The surface covered by this binder combined several helices, a short strand and the loops around them, a mixture of hydrophobic side chains and polar groups. It belonged to the amidase enhancer from Bacteroidota, and the sequence used may represent a single domain of that protein.

The target sequence: MENVSEAVIQTAGEVLTYEGKICDARFSKCCGGIMERFSTSWEPSEHPYLQGKYDGESLPPEVPFPDLSDPVQAEIWIRSAPPAFCNTTDNEVLSQVLNTYDQETKGFYRWEVSYTFEELSDLIKRRIGVDFGLVQELIPLERGTSGRICRLKIVGTKKTLIIGKDLLIRKALSESHLYSSAFIPVKRSWGYVLYGAGWGHGVGLCQIGGAVMASRGYSYKQILQHYYPGSRAQKIY

The starting design, a 73-residue minibinder: QRDRREIREFLRKILDFLRRNGLRVPYMNVSPADPDDEDDPLSLFAFRAGGSILLTFRFGNYTISIIVRRRRR

Predicted structure:
């Protein structure tokens, strides 16, 4: 069966390739400061141009590239607002990439949401159909390079279950979908606060980050190289 | 098979429209959309990068990324 990408390529001038193969050039709204690997969100397969990378020009010399699979480093990164291309409040940049509804949402790079234990328990039951009773613990078990949780343990009075990947976790914790699974759950006496970063799966092009790069004079080829390192835009005959 | 025909026809119409308006598409990518991802962009998203505009959107079971430029004189 002919690949749809190959059929469409016959009508375009250039496509993105990596070592001669056509790229799966994924994108999302906001990476949260560090891009995510393909395998965190989907099946493990070779995508060398979809790896973790800092969404900025360079980290300060004293700041090593963080390992957000480490819970301590993830908490530090997500609970702060480090510099990044997608860390912007520039309304002129944001208005280019967000519709009017999205522009009224103020926190994409960093956000928070709170639930009482009763609200959280009812929400999860309604959203994924699993009755945990009263939810007692939310325990991240595994994170990708962006800090996005891909395995979350939910402990309740009636049931304990591990859920994943990022999309299911996001579905479980919102009336629609949580902005991302890159969050730190913090237990309170009354419930949970989720401190989060980014919007979407974080793989490949960061739409807000790309818009910031464009506003700073980067060409489209430079932007593509940033989000898909090692790829090349070339014609295929 | 039907989805491939529909997306091919949709993209041809878009390219014809852009061409008639003095624009060309030097880059295009088509990837499978995750059918359960409500954050998959349903709306047109665009930004300018120099003389080019990057557009991303969803059509059916696919996500599409294109770069649009003014045609050379």
């Amino acid at each position: 069966m002919e690949n749809v990408s190959e059929a469409v390529i016959q009508t375009a001038g250039e496509v993105l390739t990596y070592e001669g193969k056509i790229c799966d050039a994924r994108f999302s709204k906001c990476c949260g400061g560090i891009m995510e690997r393909f395998s965190t969100s989907w099946e493990p397969s070779e995508h060398p141009y979809l790896q973790g990378k800092y969404d900025g020009e360079s980290l300060p010399p004293e700041v090593p590239f963080p390992d957000l699979s480490d819970p301590v480093q993830a908490e530090i990164w997500i609970r702060s607002a480090p510099p990044a291309f997608c860390n912007t409040t520039d309304n002129e940049v944001l208005s280019q990439v967000l519709n009017t509804y999205d522009q009224e949402t103020k926190g994409f790079y960093r956000w928070e949401v709170s639930y009482t234990f009763e609200e959280l328990s009812d929400l999860i039951k309604r959203r994924i159909g699993v009755d945990f009773g009263l939810v007692q613990e939310l325990i991240p078990l595994e994170r990708g390079t962006s800090g996005r949780i891909c395995r979350l343990k939910i402990v309740g009075t009636k049931k304990t279950l591990i859920i994943g990947k990022d999309l299911l976790i996001r579905k479980a914790l919102s009336e629609s979908h949580l902005y991302s699974s890159a969050f730190i759950p913090v237990k309170r006496s009354w419930g949970y606060v989720l401190y989060g970063a980014g919007w979407g799966h974080g793989v490949g092009l960061c739409q807000i980050g790309g818009a910031v790069m464009a506003s700073r004079g980067y060409s489209y080829k430079q932007i593509l190289q940033h989000y898909y390192p090692g790829s090349r835009a070339q014609k295929i005959y | 098979q039907r989805d491939r025909r529909e997306i091919r026809e949709f993209l041809r119409k878009i390219l014809d429209f852009l061409r008639r308006n003095g624009l060309r598409v030097p880059y295009m990518n088509v990837s499978p959309a995750d059918p359960d991802d409500e954050d998959d962009p349903l709306s047109l998203f665009a930004f300018r990068a120099g003389g080019s505009i990057l557009l991303t959107f969803r059509f059916g079971n696919y996500t599409i990324s294109i770069i649009v430029r003014r045609r050379r004189r």

Every structure and binding outcome here was computed, and none was measured in an assay. Each round made one mutation in the working design, meaning the best binder up to that point.

## Round 1: Y62E

Once Y62E was introduced, the design became a weaker binder in the prediction. A fourth-strand aromatic ring gave way to a negative charge, but neither version could be placed reliably on the target, so no contact explained the loss.

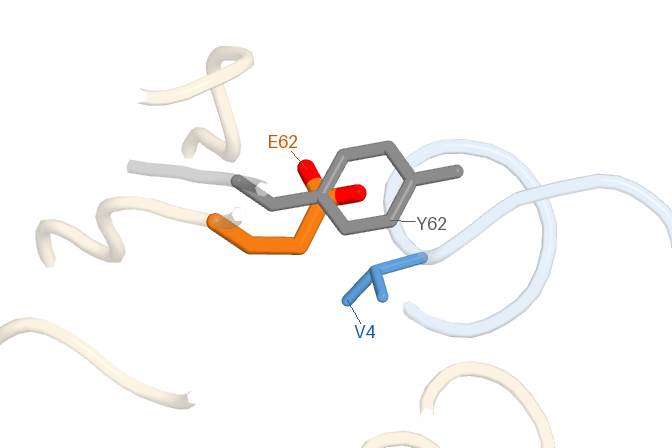
Y62E is shown with target V4, with the old side chain in gray, the new one in orange and the target in blue. Only one of the repeated predictions is pictured each time, with dashes for its possible hydrogen bonds; the text goes by what most predictions agree on, which may be fewer bonds.

## Round 2: D34G

Predicted binding by the D34G variant trailed that of the working design. Glycine may have made this binder loop too flexible, although the binding geometry was uncertain both before and after. The starting sequence stayed.

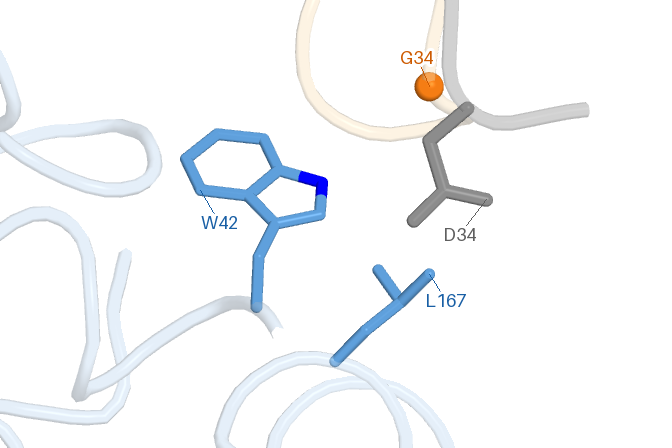
D34G is shown with target W42 and L167.

## Round 3: T63Q

In the T63Q variant, computed recognition of the target was greatly improved. The binder now took a well-defined position, with Q63 on its fourth strand lying against target F27. Glutamine reaches farther than threonine, which may have helped it meet that ring. This variant became the working design.

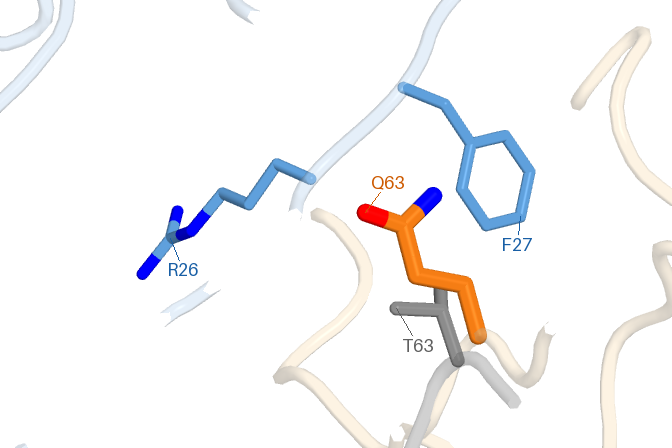
T63Q is shown with target R26 and F27.

## Round 4: S31T

S31T destabilized the modelled complex. Serine, on the binder's first strand, had made a hydrogen bond to target D24, whereas threonine merely rested against target D24 and A25. Its extra methyl group may have pushed the hydroxyl out of line. A new backbone hydrogen bond between binder V25 and target G13 did not make up the difference, and serine stayed.

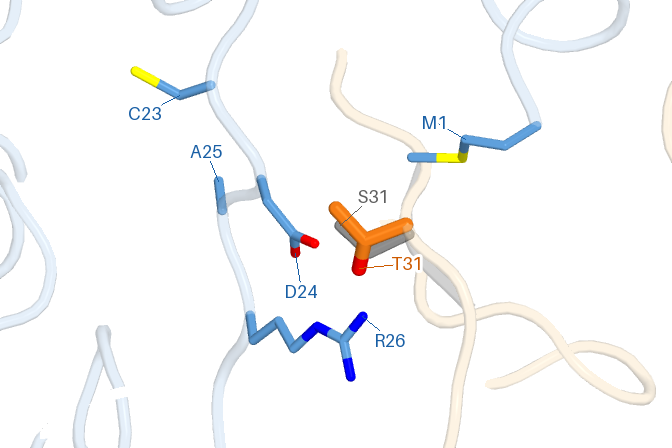
S31T is shown with target D24, A25 and R26.

## Round 5: M28V

M28V yielded a binder predicted to grip the target about as firmly as the working design. Both first-strand residues touched target V8 and A12 and formed a backbone hydrogen bond with target E14, so the smaller hydrophobic group apparently sufficed. Binder F45 also picked up target K29, but the mutation was not kept.

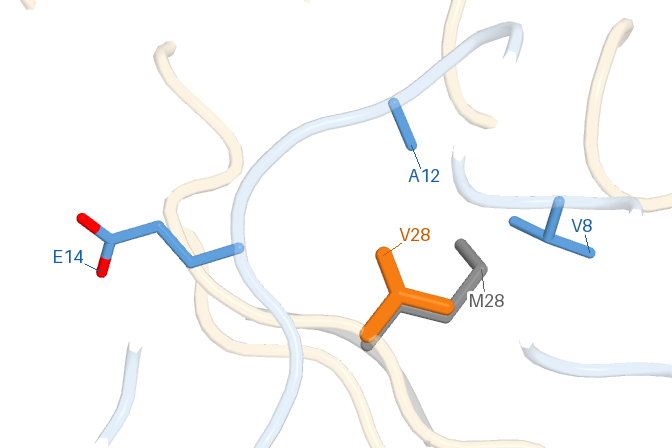
M28V is shown with target V8, A12 and E14.

## Round 6: T56F

With T56F, the design became a far tighter binder in the model. Threonine, on the third strand, had touched target F27 and hydrogen-bonded to target Q207. Phenylalanine gave up that bond but lay against target F27, L205 and Q207, while binder A49 gained contact with target A214. Covering this largely hydrophobic patch probably outweighed the lost polar interaction. T56F was carried forward.

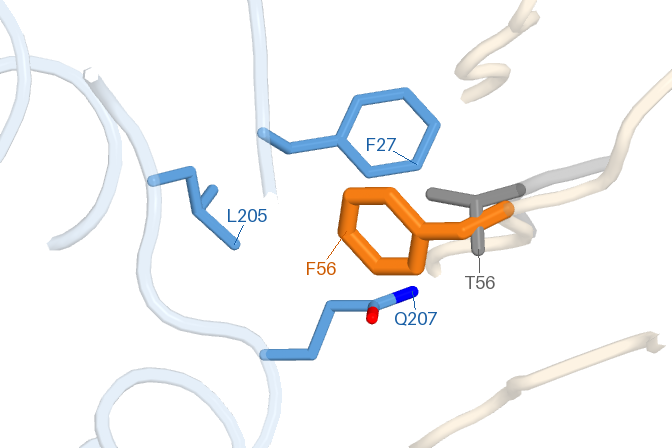
T56F is shown with target F27, L205 and Q207.

## Round 7: D37E

Computed binding by the D37E variant resembled that of the working design. The loop aspartate had only grazed target L167 and R170, and the longer glutamate formed a salt bridge with that arginine. Binder E38, however, lost contact with target H177, possibly cancelling the gain. Aspartate was retained.

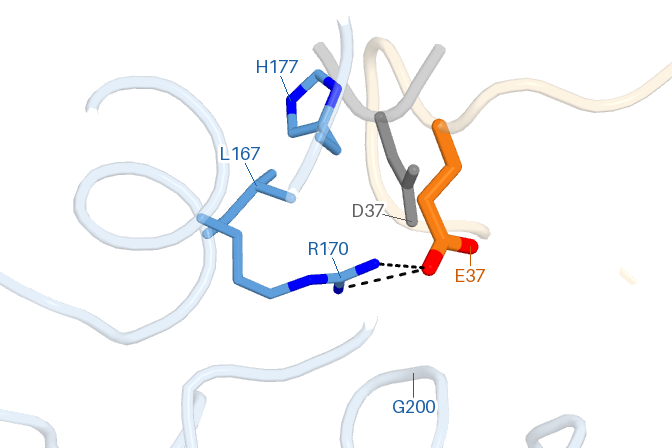
D37E is shown with target L167, R170 and H177.

## Round 8: R69Y

In the R69Y variant, predicted recognition was about equal to that of the working design. This fourth-strand arginine had just brushed target Y220, and tyrosine found no lasting partner, although binder S52 now met that target ring. The position seemed to contribute little, and the mutation was set aside.

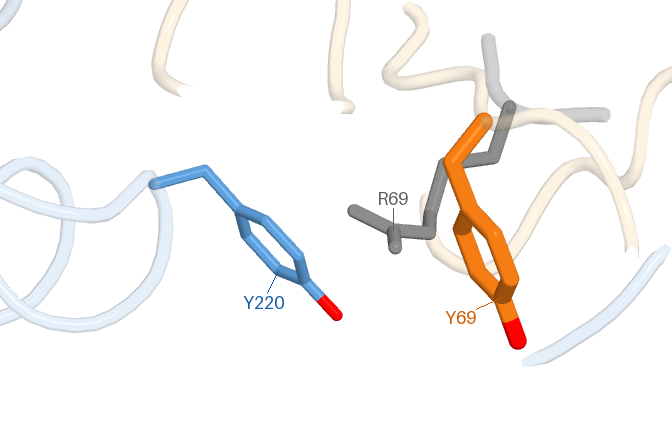
R69Y is shown with target Y220.

## Round 9: F47L

F47L severely destabilized the predicted complex. From the second strand, phenylalanine had covered G210, A211 and A214 on a target helix, and leucine reached only the first two. Such small residues leave a shallow surface that a broad ring plausibly fills better. Binder P32 and Y62 gained contact with target M1, but that did not compensate, and F47 stayed.

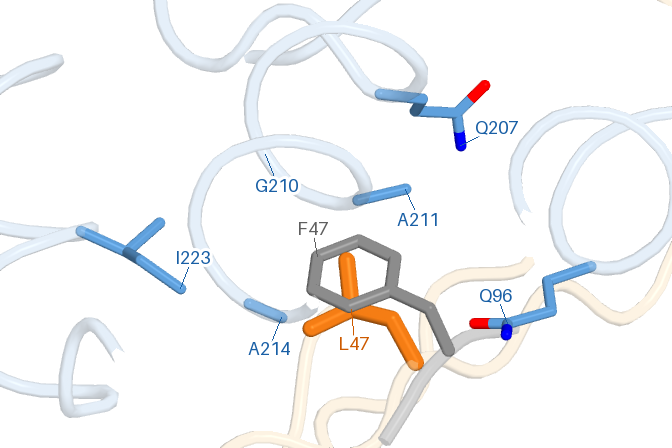
F47L is shown with target G210, A211 and A214.

## Round 10: D34M

D34M gave a binder expected to hold the target about as firmly as before. The loop aspartate had leaned on target L167, while methionine lay against target W42 and H201. Elsewhere, binder R4 lost target V4 and binder E38 lost target H177. The exchange appeared roughly even and was not adopted.

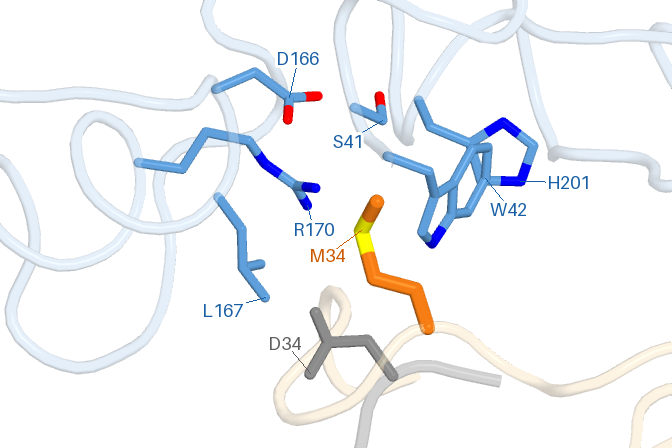
D34M is shown with target W42, L167 and H201.

## Round 11: F56V

Once F56V was introduced, predicted binding became far weaker. The ring that had spanned target F27, L205 and Q207 was gone, and the binder could no longer be placed with confidence. Valine offers neither phenylalanine's reach nor the hydroxyl of the earlier threonine, which suggested that hydrophobic character alone was not enough. F56 remained.

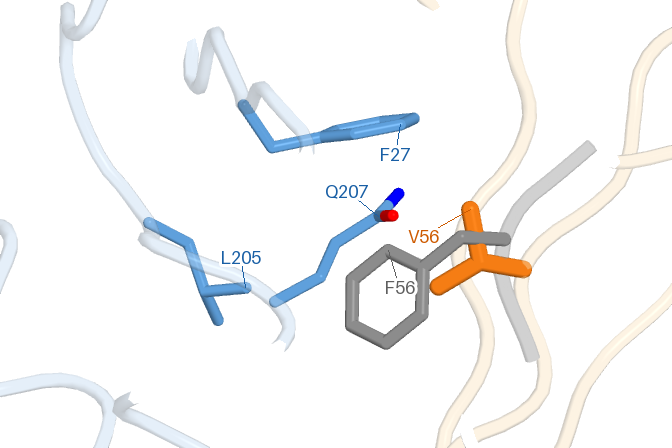
F56V is shown with target F27, L205 and Q207.

## Round 12: D36F

Modelled binding by the D36F variant was similar to that of the working design. In this loop, a backbone hydrogen bond to target H177 gave way to packing against target L167, K171 and H177. Binder D34 left target L167 for a salt bridge with target R170, and binder P35 took up contact with that leucine. The loop seemed to have found an equivalent arrangement, and the mutation was dropped.

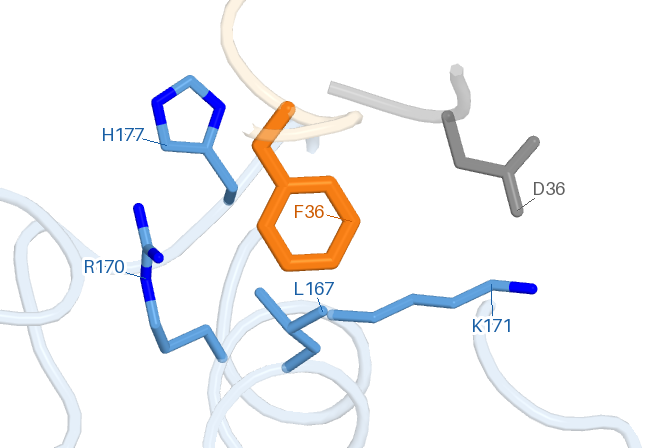
D36F is shown with target L167, R170, K171 and H177, with the old binder laid onto the new pose.

## Round 13: P26L

In the P26L variant, predicted recognition improved over the working design. Proline, on the first strand, had only skimmed target E14 and Y220. Leucine formed a backbone-to-backbone hydrogen bond with the former and nestled against the latter. Proline lacks an amide hydrogen, so its replacement probably allowed better pairing with the target strand. Binder Y27 also gained target V15, while binder E38 lost target H177. P26L joined the working design.

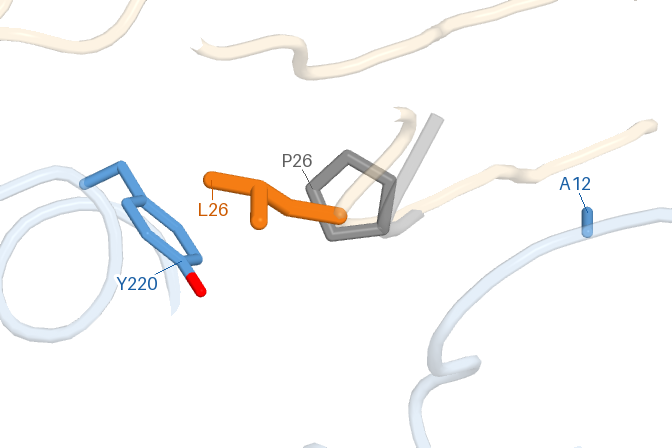
P26L is shown with target A12 and Y220.

## Round 14: S65L

S65L left the computed stability of the complex essentially unchanged. Either residue touched target F27 from the fourth strand. Binder V30 gained target S5, but binder M28 lost target A12 and binder S31 lost its hydrogen bond to target D24. Those losses may have offset any benefit, and serine was kept.

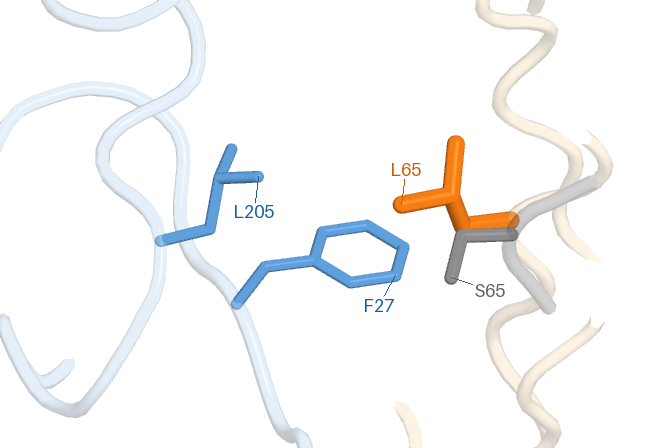
S65L is shown with target F27 and L205.

## Round 15: S31K

S31K yielded a binder predicted to grip the target far less firmly. By now, serine hydrogen-bonded to target D24 and the backbone of target A25, and also touched target R26. Lysine kept only packing against the aspartate, with no salt bridge despite their opposite charges, and binder P32 lost target R26. As with threonine, the site seemed to resist a larger side chain, and S31 stayed.

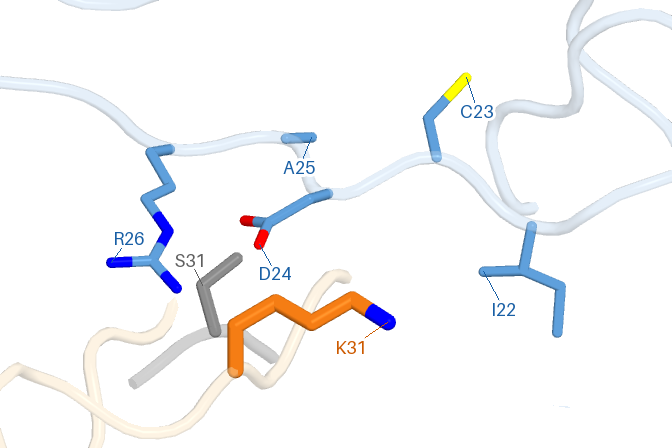
S31K is shown with target D24, A25 and R26.

## Round 16: F57I

With F57I, the modelled binder became neither appreciably tighter nor weaker. Both third-strand side chains made only glancing contact with target F27, so the ring apparently mattered little at the interface. Binder R4 lost contact with target V4, and the working design stood.

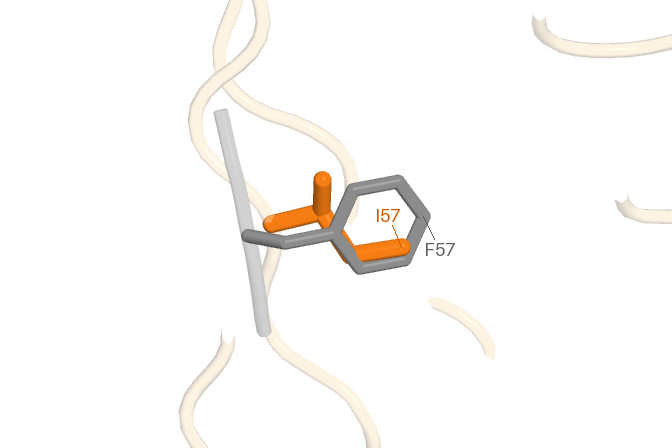
F57I is shown with no target residue close enough to draw.

## Round 17: R4E

Predicted binding by the R4E variant resembled that of the working design. Arginine, on the first helix, had rested on target V4, whereas glutamate just grazed target N3, and binder M28 lost target A12. Tolerance of a charge reversal suggested a peripheral position. The mutation was not taken up.

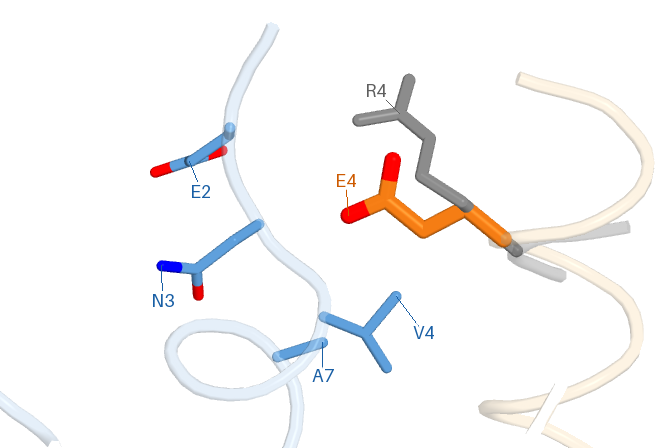
R4E is shown with target E2, N3, V4 and A7.

## Round 18: D39E

In the D39E variant, computed recognition roughly matched that of the working design. The loop aspartate had touched target S176 and H177, hydrogen-bonding to the serine and to the histidine's backbone. Glutamate traded these for a salt bridge with target K29, perhaps of similar worth. Aspartate stayed.

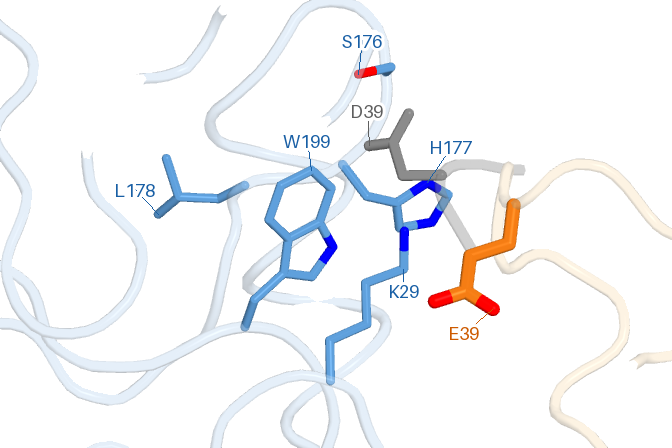
D39E is shown with target K29, S176 and H177.

## The final design

The best design carried T63Q, T56F and P26L, and its predicted binding far surpassed that of the start.

Its sequence: QRDRREIREFLRKILDFLRRNGLRVLYMNVSPADPDDEDDPLSLFAFRAGGSILLFFRFGNYQISIIVRRRRR

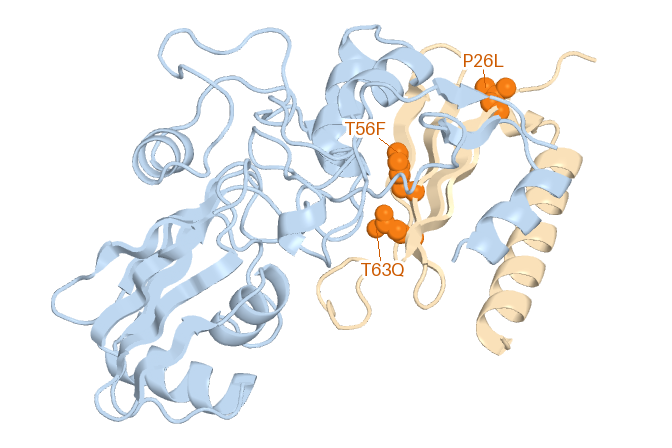
The final complex is shown with the target in pale blue, the binder in pale orange and the P26L, T56F and T63Q side chains as orange spheres.

So what did this target want from a binder? The predictions favored two aromatic anchors: binder F56 against target F27 and L205, and binder F47 over target G210, A211 and A214. They favored glutamine at binder position 63, which in the final model touched target F27 and hydrogen-bonded to its backbone. Along the binder's first strand, they favored a small serine at 31 for hydrogen bonds to target D24 and A25, and hydrophobic residues at 26 and 28 whose backbones could pair with target E14.

The choices to avoid, according to the predictions, were smaller aliphatic side chains at either anchor, extra bulk at 31, proline at 26 and threonine at 63. Glycine at 34 and glutamate at 62 also fared worse, though they were tried only while the binder's placement was uncertain. Elsewhere, new salt bridges or hydrophobic contacts from the binder loop spanning 34 to 39 came at the expense of existing contacts and brought no predicted gain.